# Side-chain swaps in a minibinder against a Rhodococcus Lsr2 family protein

The surface that the binder covers on its target, an Lsr2 family protein from Rhodococcus, has two main parts: a valine-rich N-terminal strand, and a C-terminal region of two helices with a short strand and loop between them. The starting binder, 86 residues long, lays its single strand between these two target strands and sets three helices against the surrounding side chains. All structures and binding outcomes described here are computed, and none comes from an experiment.

Target sequence: MVVVKKVVVTMVDDLDKKSPADETVEFSVDGVAYEIDLTAAHAAELRDALKKWIPHARKSNSAKSVNGAVTKSRPVADRDQSAAIREWAKGAGFEISARGRISTEVRRAYEKAV

Starting binder sequence: SNEEEEAEVRINFRKMMRYIRGMAKYSKEQEAEIESLMMELAERVTRIMEEAPEGESAESIMNKAMLAFIEFHKKIKEIAERARNQ

In silico complex, binder last:
């Protein structure tokens, strides 16, 4: 069995792949949500590019409604908690691969600490 | 068979710091402490990957990495609580 091991530490602007990122910009297009890591300068450019359209648009409460790419896989309760723990970690900047199950030891630690 | 497993961890320090800043307002000293802990986390995860014995499954490696993250998060919560009480 061969295990390919990778640790990726992300601290760079997604547009130029070189500059240190200062912030993350979140946006959506046609109901698909995106996140992009950018320098302050590139974040300002992105926001400025949107300024000409915003006055002509209607605001939406899309943050409340999630009808995006919903996966149909609804695993047993075990797997549901595993997905929640992975998603929590990803939102906090710590993404692990989707393969394998979260151990009981990890679940217990999560419940105590989170 | 010639199957491969992948054990991958992606650590995004900027997203992590954004998440942590959502918990409290920190002093300069507390932000330095947080940054030191983030670097320690990355080092610990790197060691887990490098020191994994031959034959250790990707699942086992990922669970060790997740425990390291949860322990890190607990330390961050303690700093955040101190910051809120100052």
């Amino acid at each position: 069995m061969v295990v390919v091991k990778k640790v990726v530490v992300t601290m760079v602007d997604d547009l130029d792949k070189k500059s240190p990122a200062d912030e993350t910009v979140e946006f959506s297009v046609d109901g698909v949500a995106y996140e992009i890591d950018l320098t302050a300068a590139h974040a300002a450019e992105l926001r400025d590019a949107l300024k000409k359209w915003i006055p002509h648009a209607r605001k939406s409460n899309s943050a409340k409604s999630v009808n995006g790419a919903v996966t149909k896989s609804r695993p047993v309760a075990d797997r549901d908690q595993s997905a929640a723990i992975r998603e929590w970690a990803k939102g906090a900047g710590f993404e692990i691969s989707a393969r394998g199950r979260i151990s009981t030891e990890v679940r217990r630690a999560y419940e105590k600490a989170v | 068979s010639n199957e491969e497993e992948e054990a991958e961890v992606r650590i995004n320090f900027r997203k992590m710091m954004r998440y942590i800043r959502g918990m409290a307002k920190y002093s300069k000293e507390q932000e330095a402490e947080i940054e030191s802990l983030m670097m320690e986390l990355a080092e610990r995860v790197t060691r887990i990957m490098e020191e994994a014995p031959e034959g250790e499954s990707a699942e086992s490696i990922m669970n060790k990495a997740m425990l390291a993250f949860i322990e890190f998060h607990k330390k961050i919560k303690e700093i955040a609580e101190r910051a809120r009480n100052q």

Each variant is made from, and compared with, the reference, meaning the best design up to that point. Swaps always refer to binder residues.

## R10K

When R10K is introduced into the starting design, predicted binding holds steady. On the binder strand, Lys10 keeps the backbone hydrogen bond that arginine makes with target Glu95 but loses contact with target Val8. The backbone pairing, which either residue can supply, may be what counts in this setting. The swap is not kept.

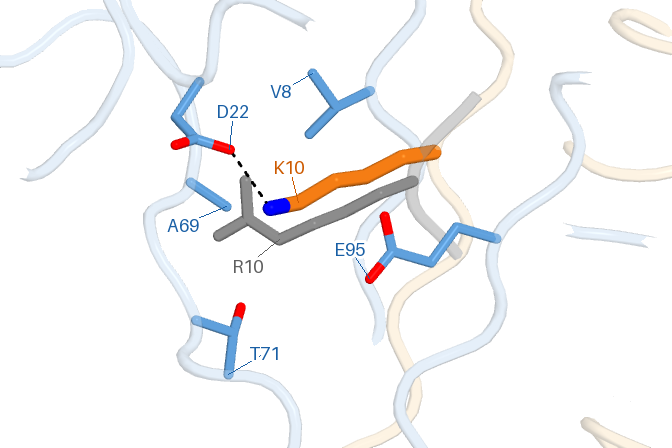
R10K, with the old side chain in gray, the new one in orange and target residues, including Val8 and Glu95, in blue. Throughout, dashed lines are the polar contacts of just the one model drawn; the discussion ignores those that don't recur across predictions.

## E5Y + A7P

E5Y + A7P probably makes no real difference to predicted affinity. In the reference, binder Glu5 and Ala7 pair through their backbones with target Val2, Val4 and Lys6. In the variant the pose shifts, Tyr5 rests against target Arg99, and Pro7, which has no amide hydrogen to donate, finds no lasting partner. Pairing at this end of the strand thus appears dispensable or replaceable. The reference stays.

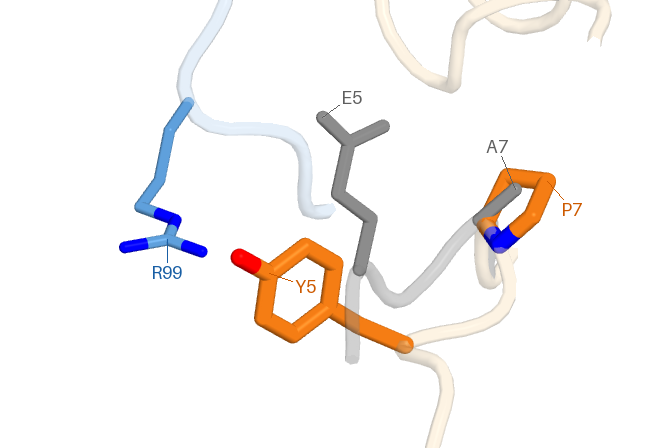
E5Y + A7P near target Arg99, with the old binder superposed on the new pose.

## N12T + K15R

With N12T + K15R, predicted binding improves. At the end of the binder strand, Thr12 retains asparagine's contact with target Thr10 and its backbone bond to target Gly93, and also reaches target Asp22. In the first helix, Arg15 lies against target Gly91 and Gly93 as lysine does, while adding a hydrogen bond to the backbone of target Asp22. Linking these separate target segments may help, although neither swap can be credited alone. The variant becomes the reference.

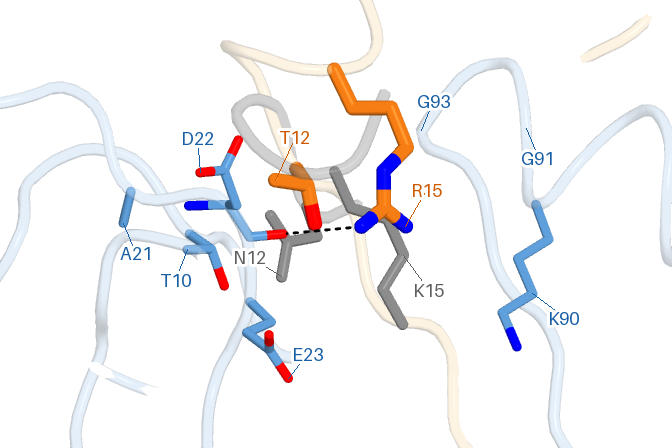
N12T + K15R with target Thr10, Asp22, Gly91 and Gly93.

## R10K on the Thr12 and Arg15 background

If R10K is introduced here, binding is expected to stay level. Binder Arg10 now forms a salt bridge with target Glu26 but also sits near the like charge of target Lys6. Lys10 does neither, while keeping the contact with target Val8 and the backbone bond to target Glu95. The lost attraction and the relieved repulsion may cancel, and the swap is set aside.

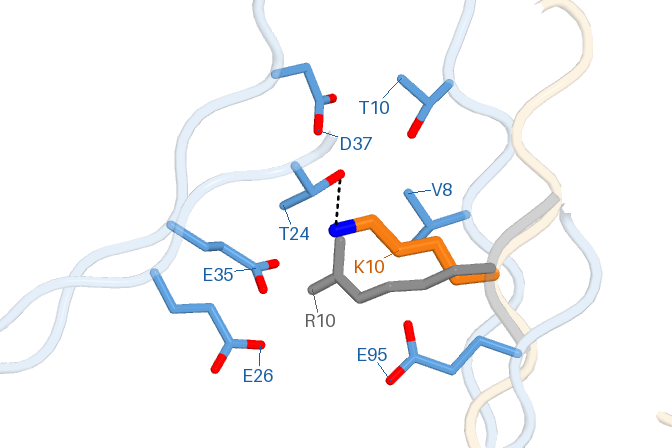
R10K with target Val8, Glu26, Glu35 and Glu95.

## E4Y + V9M

Computed binding by the E4Y + V9M variant resembles that of the reference. On the binder strand, Tyr4 adds target Val2 to glutamate's contact with target Val4. Met9 preserves the backbone bonds to target Lys6 and Val8, but its longer side chain meets target Val7 and Ile96 in place of Phe94. Binder Met16 and Leu41 also lose touch with that phenylalanine, suggesting an even trade of nonpolar contacts. Neither swap is retained.

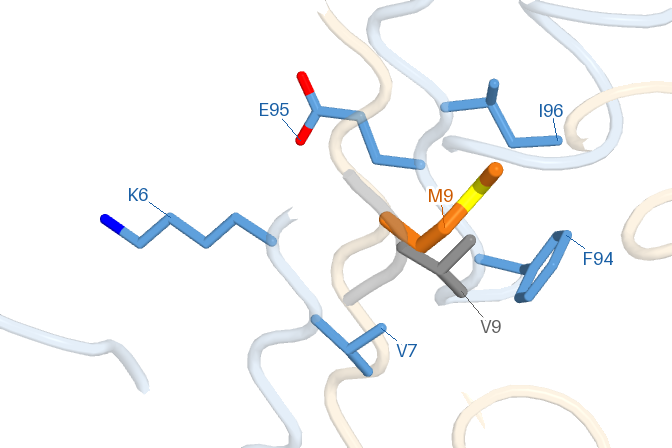
V9M with target Lys6, Val7, Phe94 and Ile96.

## E8L + E59Q

Following E8L + E59Q, the binder is predicted to bind far more weakly. Leu8 keeps the strand's backbone bond to target Ser97 and ends a like-charge approach to target Glu26, but gives up glutamate's contact with target Lys6. In the third helix, Gln59 exchanges contact with target Gly100 for a hydrogen bond to the backbone of target Arg101. Binder Glu5 also comes unpaired, though E5Y + A7P tolerates a similar loss. Removing acidic side chains near basic target residues may contribute, but the two swaps cannot be separated. Both are discarded.

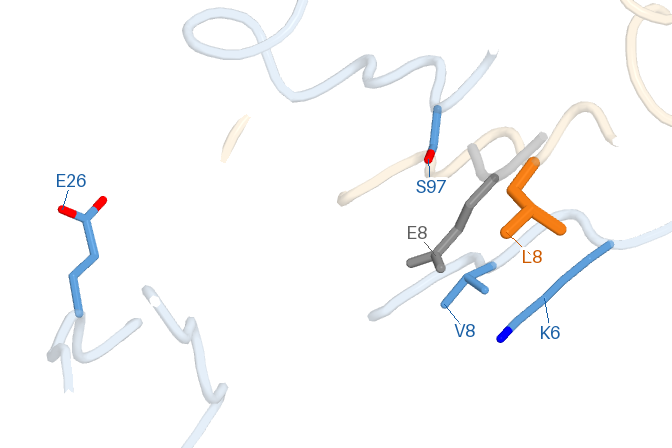
E8L with target Lys6, Val8, Glu26 and Ser97.

## E4R

When E4R is introduced into the reference, modelled binding is essentially unchanged. Binder Glu4 leans on target Val4, whereas Arg4 only grazes target Val2 and Val4, and binder Glu3 gains a backbone bond to target Val2. Tolerance of a charge reversal suggests that this side chain contributes little. Glu4 is retained.

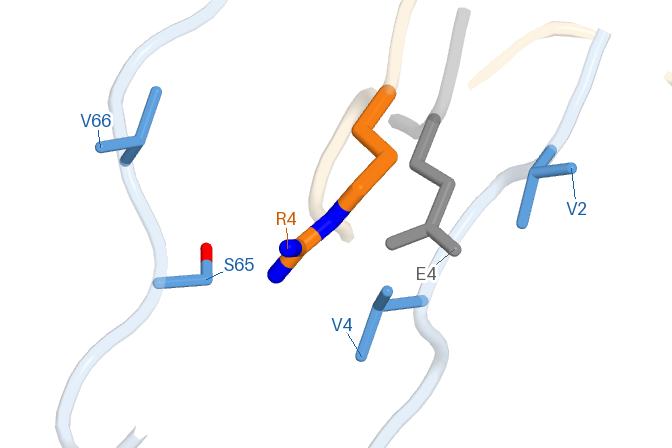
E4R beside target Val2 and Val4.

## E4F + R15P

For E4F + R15P, the prediction is probably no real change in affinity. Binder Phe4 touches target Val2 instead of Val4. Pro15 stays against target Gly93 but loses arginine's contact with target Gly91 and its hydrogen bond to target Asp22. That bond therefore seems inessential, unless new contacts from the binder's third helix to target Ser103 and Val106 compensate. The reference is unchanged.

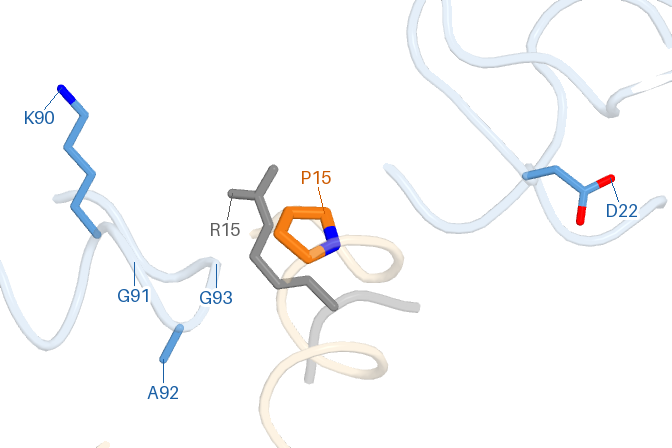
R15P with target Asp22, Gly91 and Gly93.

## R14A + A65N

With R14A + A65N, computed binding strengthens. In the first helix, binder Arg14 contacts target Pro20, Ala21 and Asp22, forming a salt bridge with the last, while the small Ala14 touches only Ala21. Position 65, in the third helix, just brushes target Phe94 and Ile96 as either residue. Elsewhere, binder Ile11 gains contact with target Val9, and binder Thr12 loses contact with target Thr10. These changes do not readily explain the gain. Both swaps enter the reference.

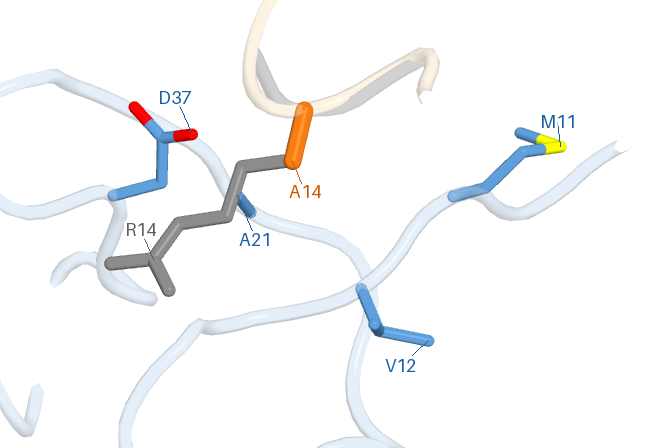
R14A with target Met11, Ala21 and Asp37, with the old binder superposed on the new pose.

## I11H + M62Y

If I11H + M62Y is introduced, much looser binding is predicted. In the reference, strand residue Ile11 pairs with target Val8 and Thr10 and nestles against target Val9 and Phe94. Binder Met62, in the third helix, fits among target Arg86, Ile96, Ala98, Gly100 and Ile102. The variant cannot be placed reliably on the target, so its contacts are unknown. A polar histidine in a nonpolar site, or a rigid ring replacing flexible methionine, could each be responsible. Neither is kept.

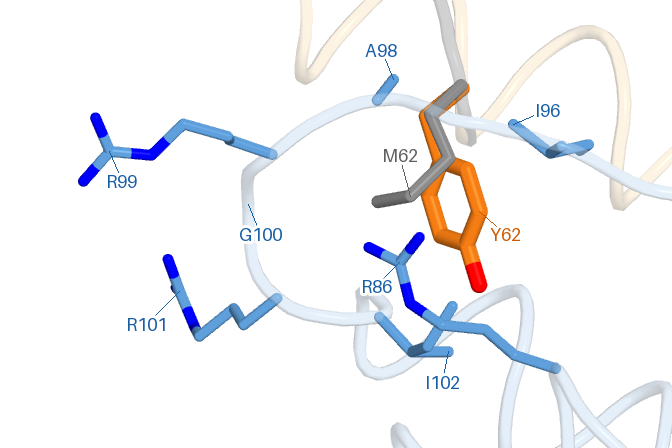
M62Y among target Arg86, Ile96, Ala98 and Ile102, with the variant superposed on the earlier design's pose.

## N63Y

Predicted binding by the N63Y variant trails that of the reference. From the third helix, binder Asn63 hydrogen-bonds to the backbone of target Arg101 and Ser103 and to the serine's side chain. Tyr63 still touches target Ser103 and Val106 and finds a hydrogen bond to target Glu105, but loses the original bonds and the contact with target Ile102. A compact amide that both donates and accepts hydrogen bonds seems better matched to this loop, and Asn63 stays.

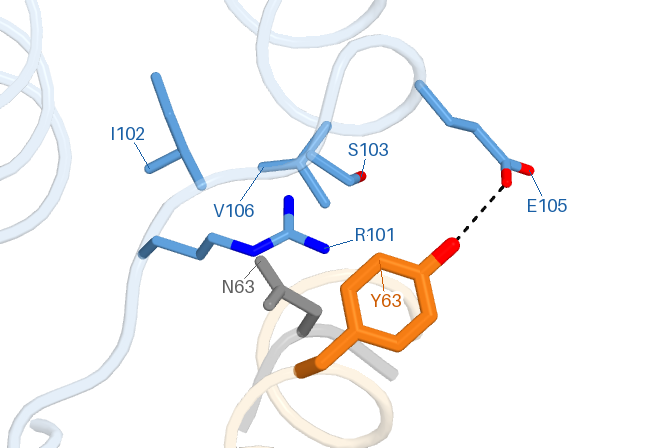
N63Y with target Arg101, Ile102, Ser103, Glu105 and Val106.

## A7V + E59D

Following A7V + E59D, the binder is expected to bind about as strongly as before. Val7, well suited to a strand, keeps the backbone bonds to target Val4 and Lys6 and adds contact with target Ala98. The shorter Asp59 keeps its charge but only skims target Arg99, Gly100 and Arg101, whereas glutamate rests on the latter two. The small gain and loss may offset each other. Neither swap is adopted.

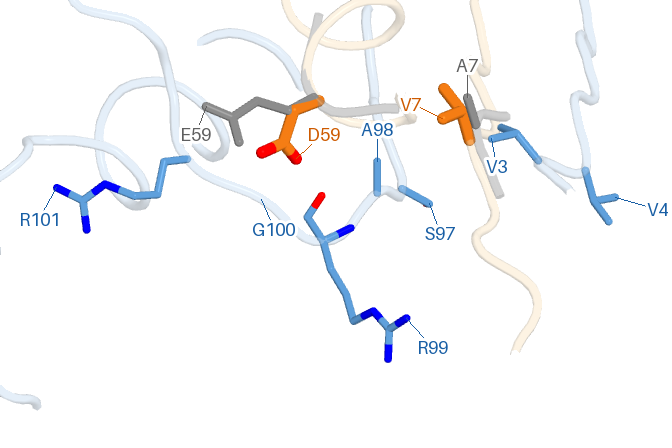
A7V + E59D with target Val4, Ala98, Gly100 and Arg101.

## A14K

When A14K is introduced, predicted binding stays about the same. Binder Lys14 trades alanine's contact with target Ala21 for target Pro20 and Asp22, restoring the salt bridge seen with arginine. Since no benefit follows, this charge pair probably adds little, as is common for salt bridges exposed to water. The reference keeps Ala14.

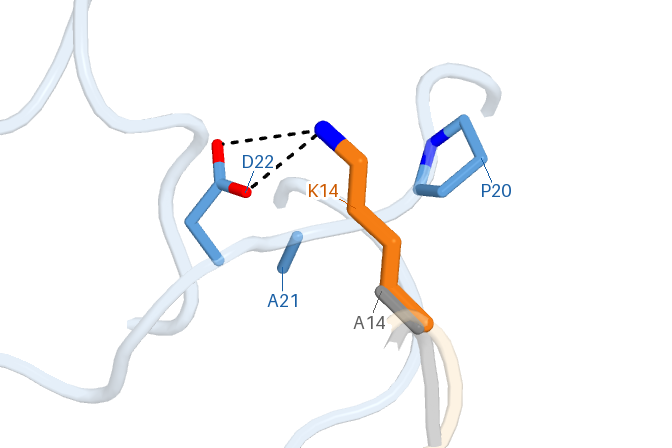
A14K with target Pro20, Ala21 and Asp22, with the old binder superposed on the new pose.

## E59L + F69H

The likely result of E59L + F69H is a large loss in predicted affinity. Both positions lie in the binder's third helix, where Glu59 meets target Gly100 and Arg101, and Phe69 sits among target Trp88, Ala89, Ala92 and Phe94. No dependable arrangement of the complex emerges for the variant. Histidine is plausibly too polar for that hydrophobic site, but leucine also removes a negative charge beside a target arginine, so the cause is unresolved. Both swaps are dropped.

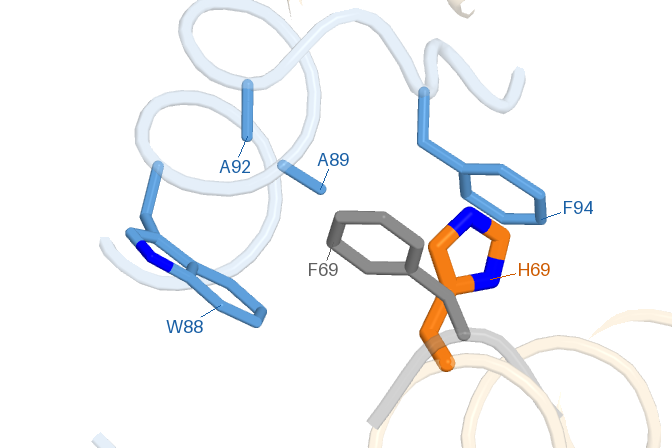
F69H among target Trp88, Ala89, Ala92 and Phe94, with the variant superposed on the earlier design's pose.

## A7V + N63Y

With A7V + N63Y, modelled binding weakens. Binder Val7 maintains the pairing with target Val4 and Lys6, but Tyr63 makes no persistent contact in place of asparagine's hydrogen bonds. Binder Glu59 and Met62 also lose target Gly100, and a new salt bridge from binder Glu3 to target Arg101 does not appear to compensate. Because N63Y alone also lowers predicted binding, it is the likelier cause. The reference stands.

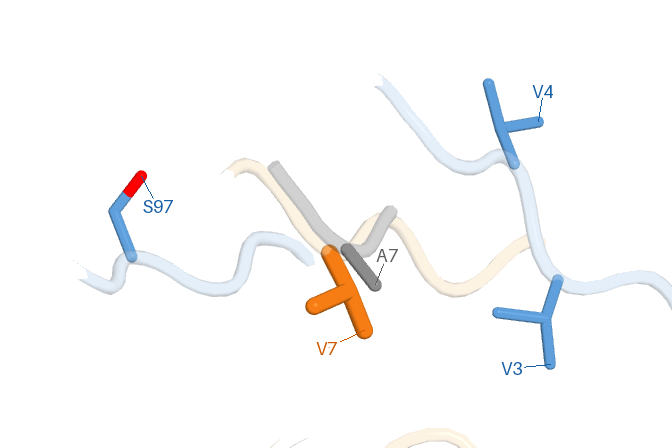
A7V with target Val3, Val4 and Ser97, with the old binder superposed on the new pose.

## I11P + F13N

If I11P + F13N is introduced, far looser binding is expected. Where the binder strand leads into the first helix, Ile11 and Phe13 make backbone bonds to target Val8 and Thr10 and together cover target Val9, Met11 and Phe94. In the variant the pose shifts, Pro11 only grazes target Gly93 and Phe94, Asn13 has no stable partner, and binder Glu5 comes unpaired. Proline probably interrupts the strand pairing, while asparagine removes nonpolar surface. Neither is carried forward.

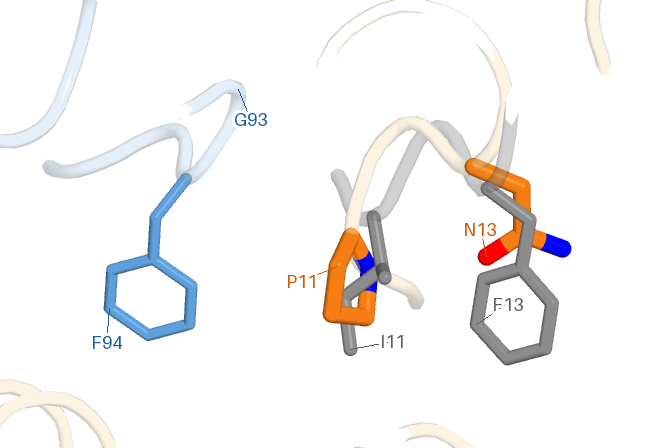
I11P + F13N near target Gly93 and Phe94, with the old binder superposed on the new pose.

## R10K on the Ala14 and Asn65 background

Predicted binding by this R10K variant surpasses that of the reference. Binder Lys10 keeps arginine's contact with target Val8 and backbone bond to target Glu95, and adds a salt bridge with target Glu35. In the second helix, binder Met39 and Ala42 gain contacts with target Met11 and Val9, respectively. The salt bridge is absent from both earlier, neutral R10K variants, so the benefit may depend on a background that lets lysine reach this partner. The swap is kept.

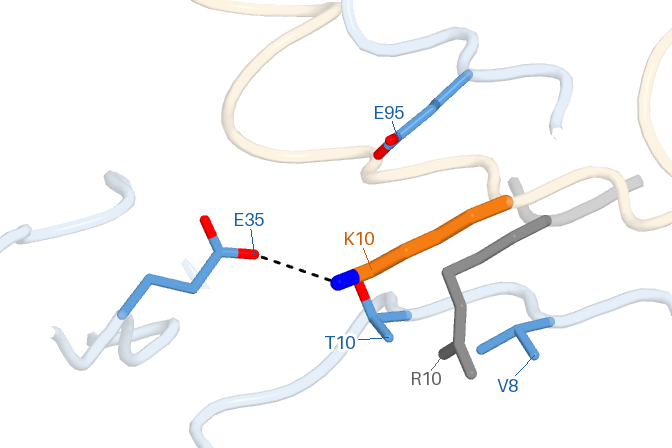
R10K with target Val8, Thr10, Glu35 and Glu95.

## R10K + N12T + R14A + K15R + A65N

The best design overall carries these five swaps. It is predicted to bind far better than the starting design, and its interface is modelled with confidence.

Final binder sequence: SNEEEEAEVKITFARMMRYIRGMAKYSKEQEAEIESLMMELAERVTRIMEEAPEGESAESIMNKNMLAFIEFHKKIKEIAERARNQ

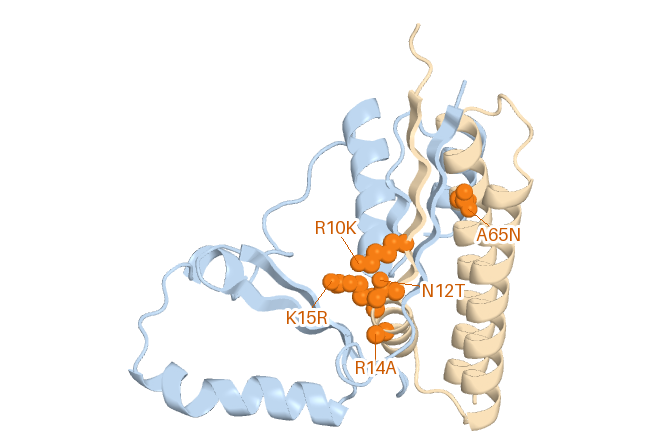
The whole final complex, with the target in pale blue, the binder in pale orange and the side chains that differ from the start as orange spheres.

## What the predictions favor for this target

The predictions favor a binder strand that pairs on both sides, with positions 8 to 13 bonding to the backbone of target Lys6, Val8 and Thr10 along one edge and Gly93, Glu95 and Ser97 along the other. Hydrophobic side chains support this pairing. Binder Ile11 and Phe13 cover target Val9, Met11 and Phe94, while binder Met62 and Phe69, along with the unvaried Met66 and Ile70, cover the target surface around Trp88, Ile96 and Val106.

Among the binder's polar positions, the predictions favor asparagine at 63 for the target loop around Ser103 and, in the final background, lysine at 10 for target Glu35. Binder Thr12 with Arg15, and Ala14 with Asn65, are supported only as pairs. In the final complex, binder Arg15 forms salt bridges with target Glu26 and Glu35. Binder positions 4, 5 and 7 tolerate the changes tried.

The clearest single swap to avoid is a bulky tyrosine at 63. The largest predicted losses come from paired swaps, so they warn more broadly against proline or polar residues at 11 and 13, a tyrosine ring at 62, histidine at 69, and removal of the acidic side chains at 8 and 59.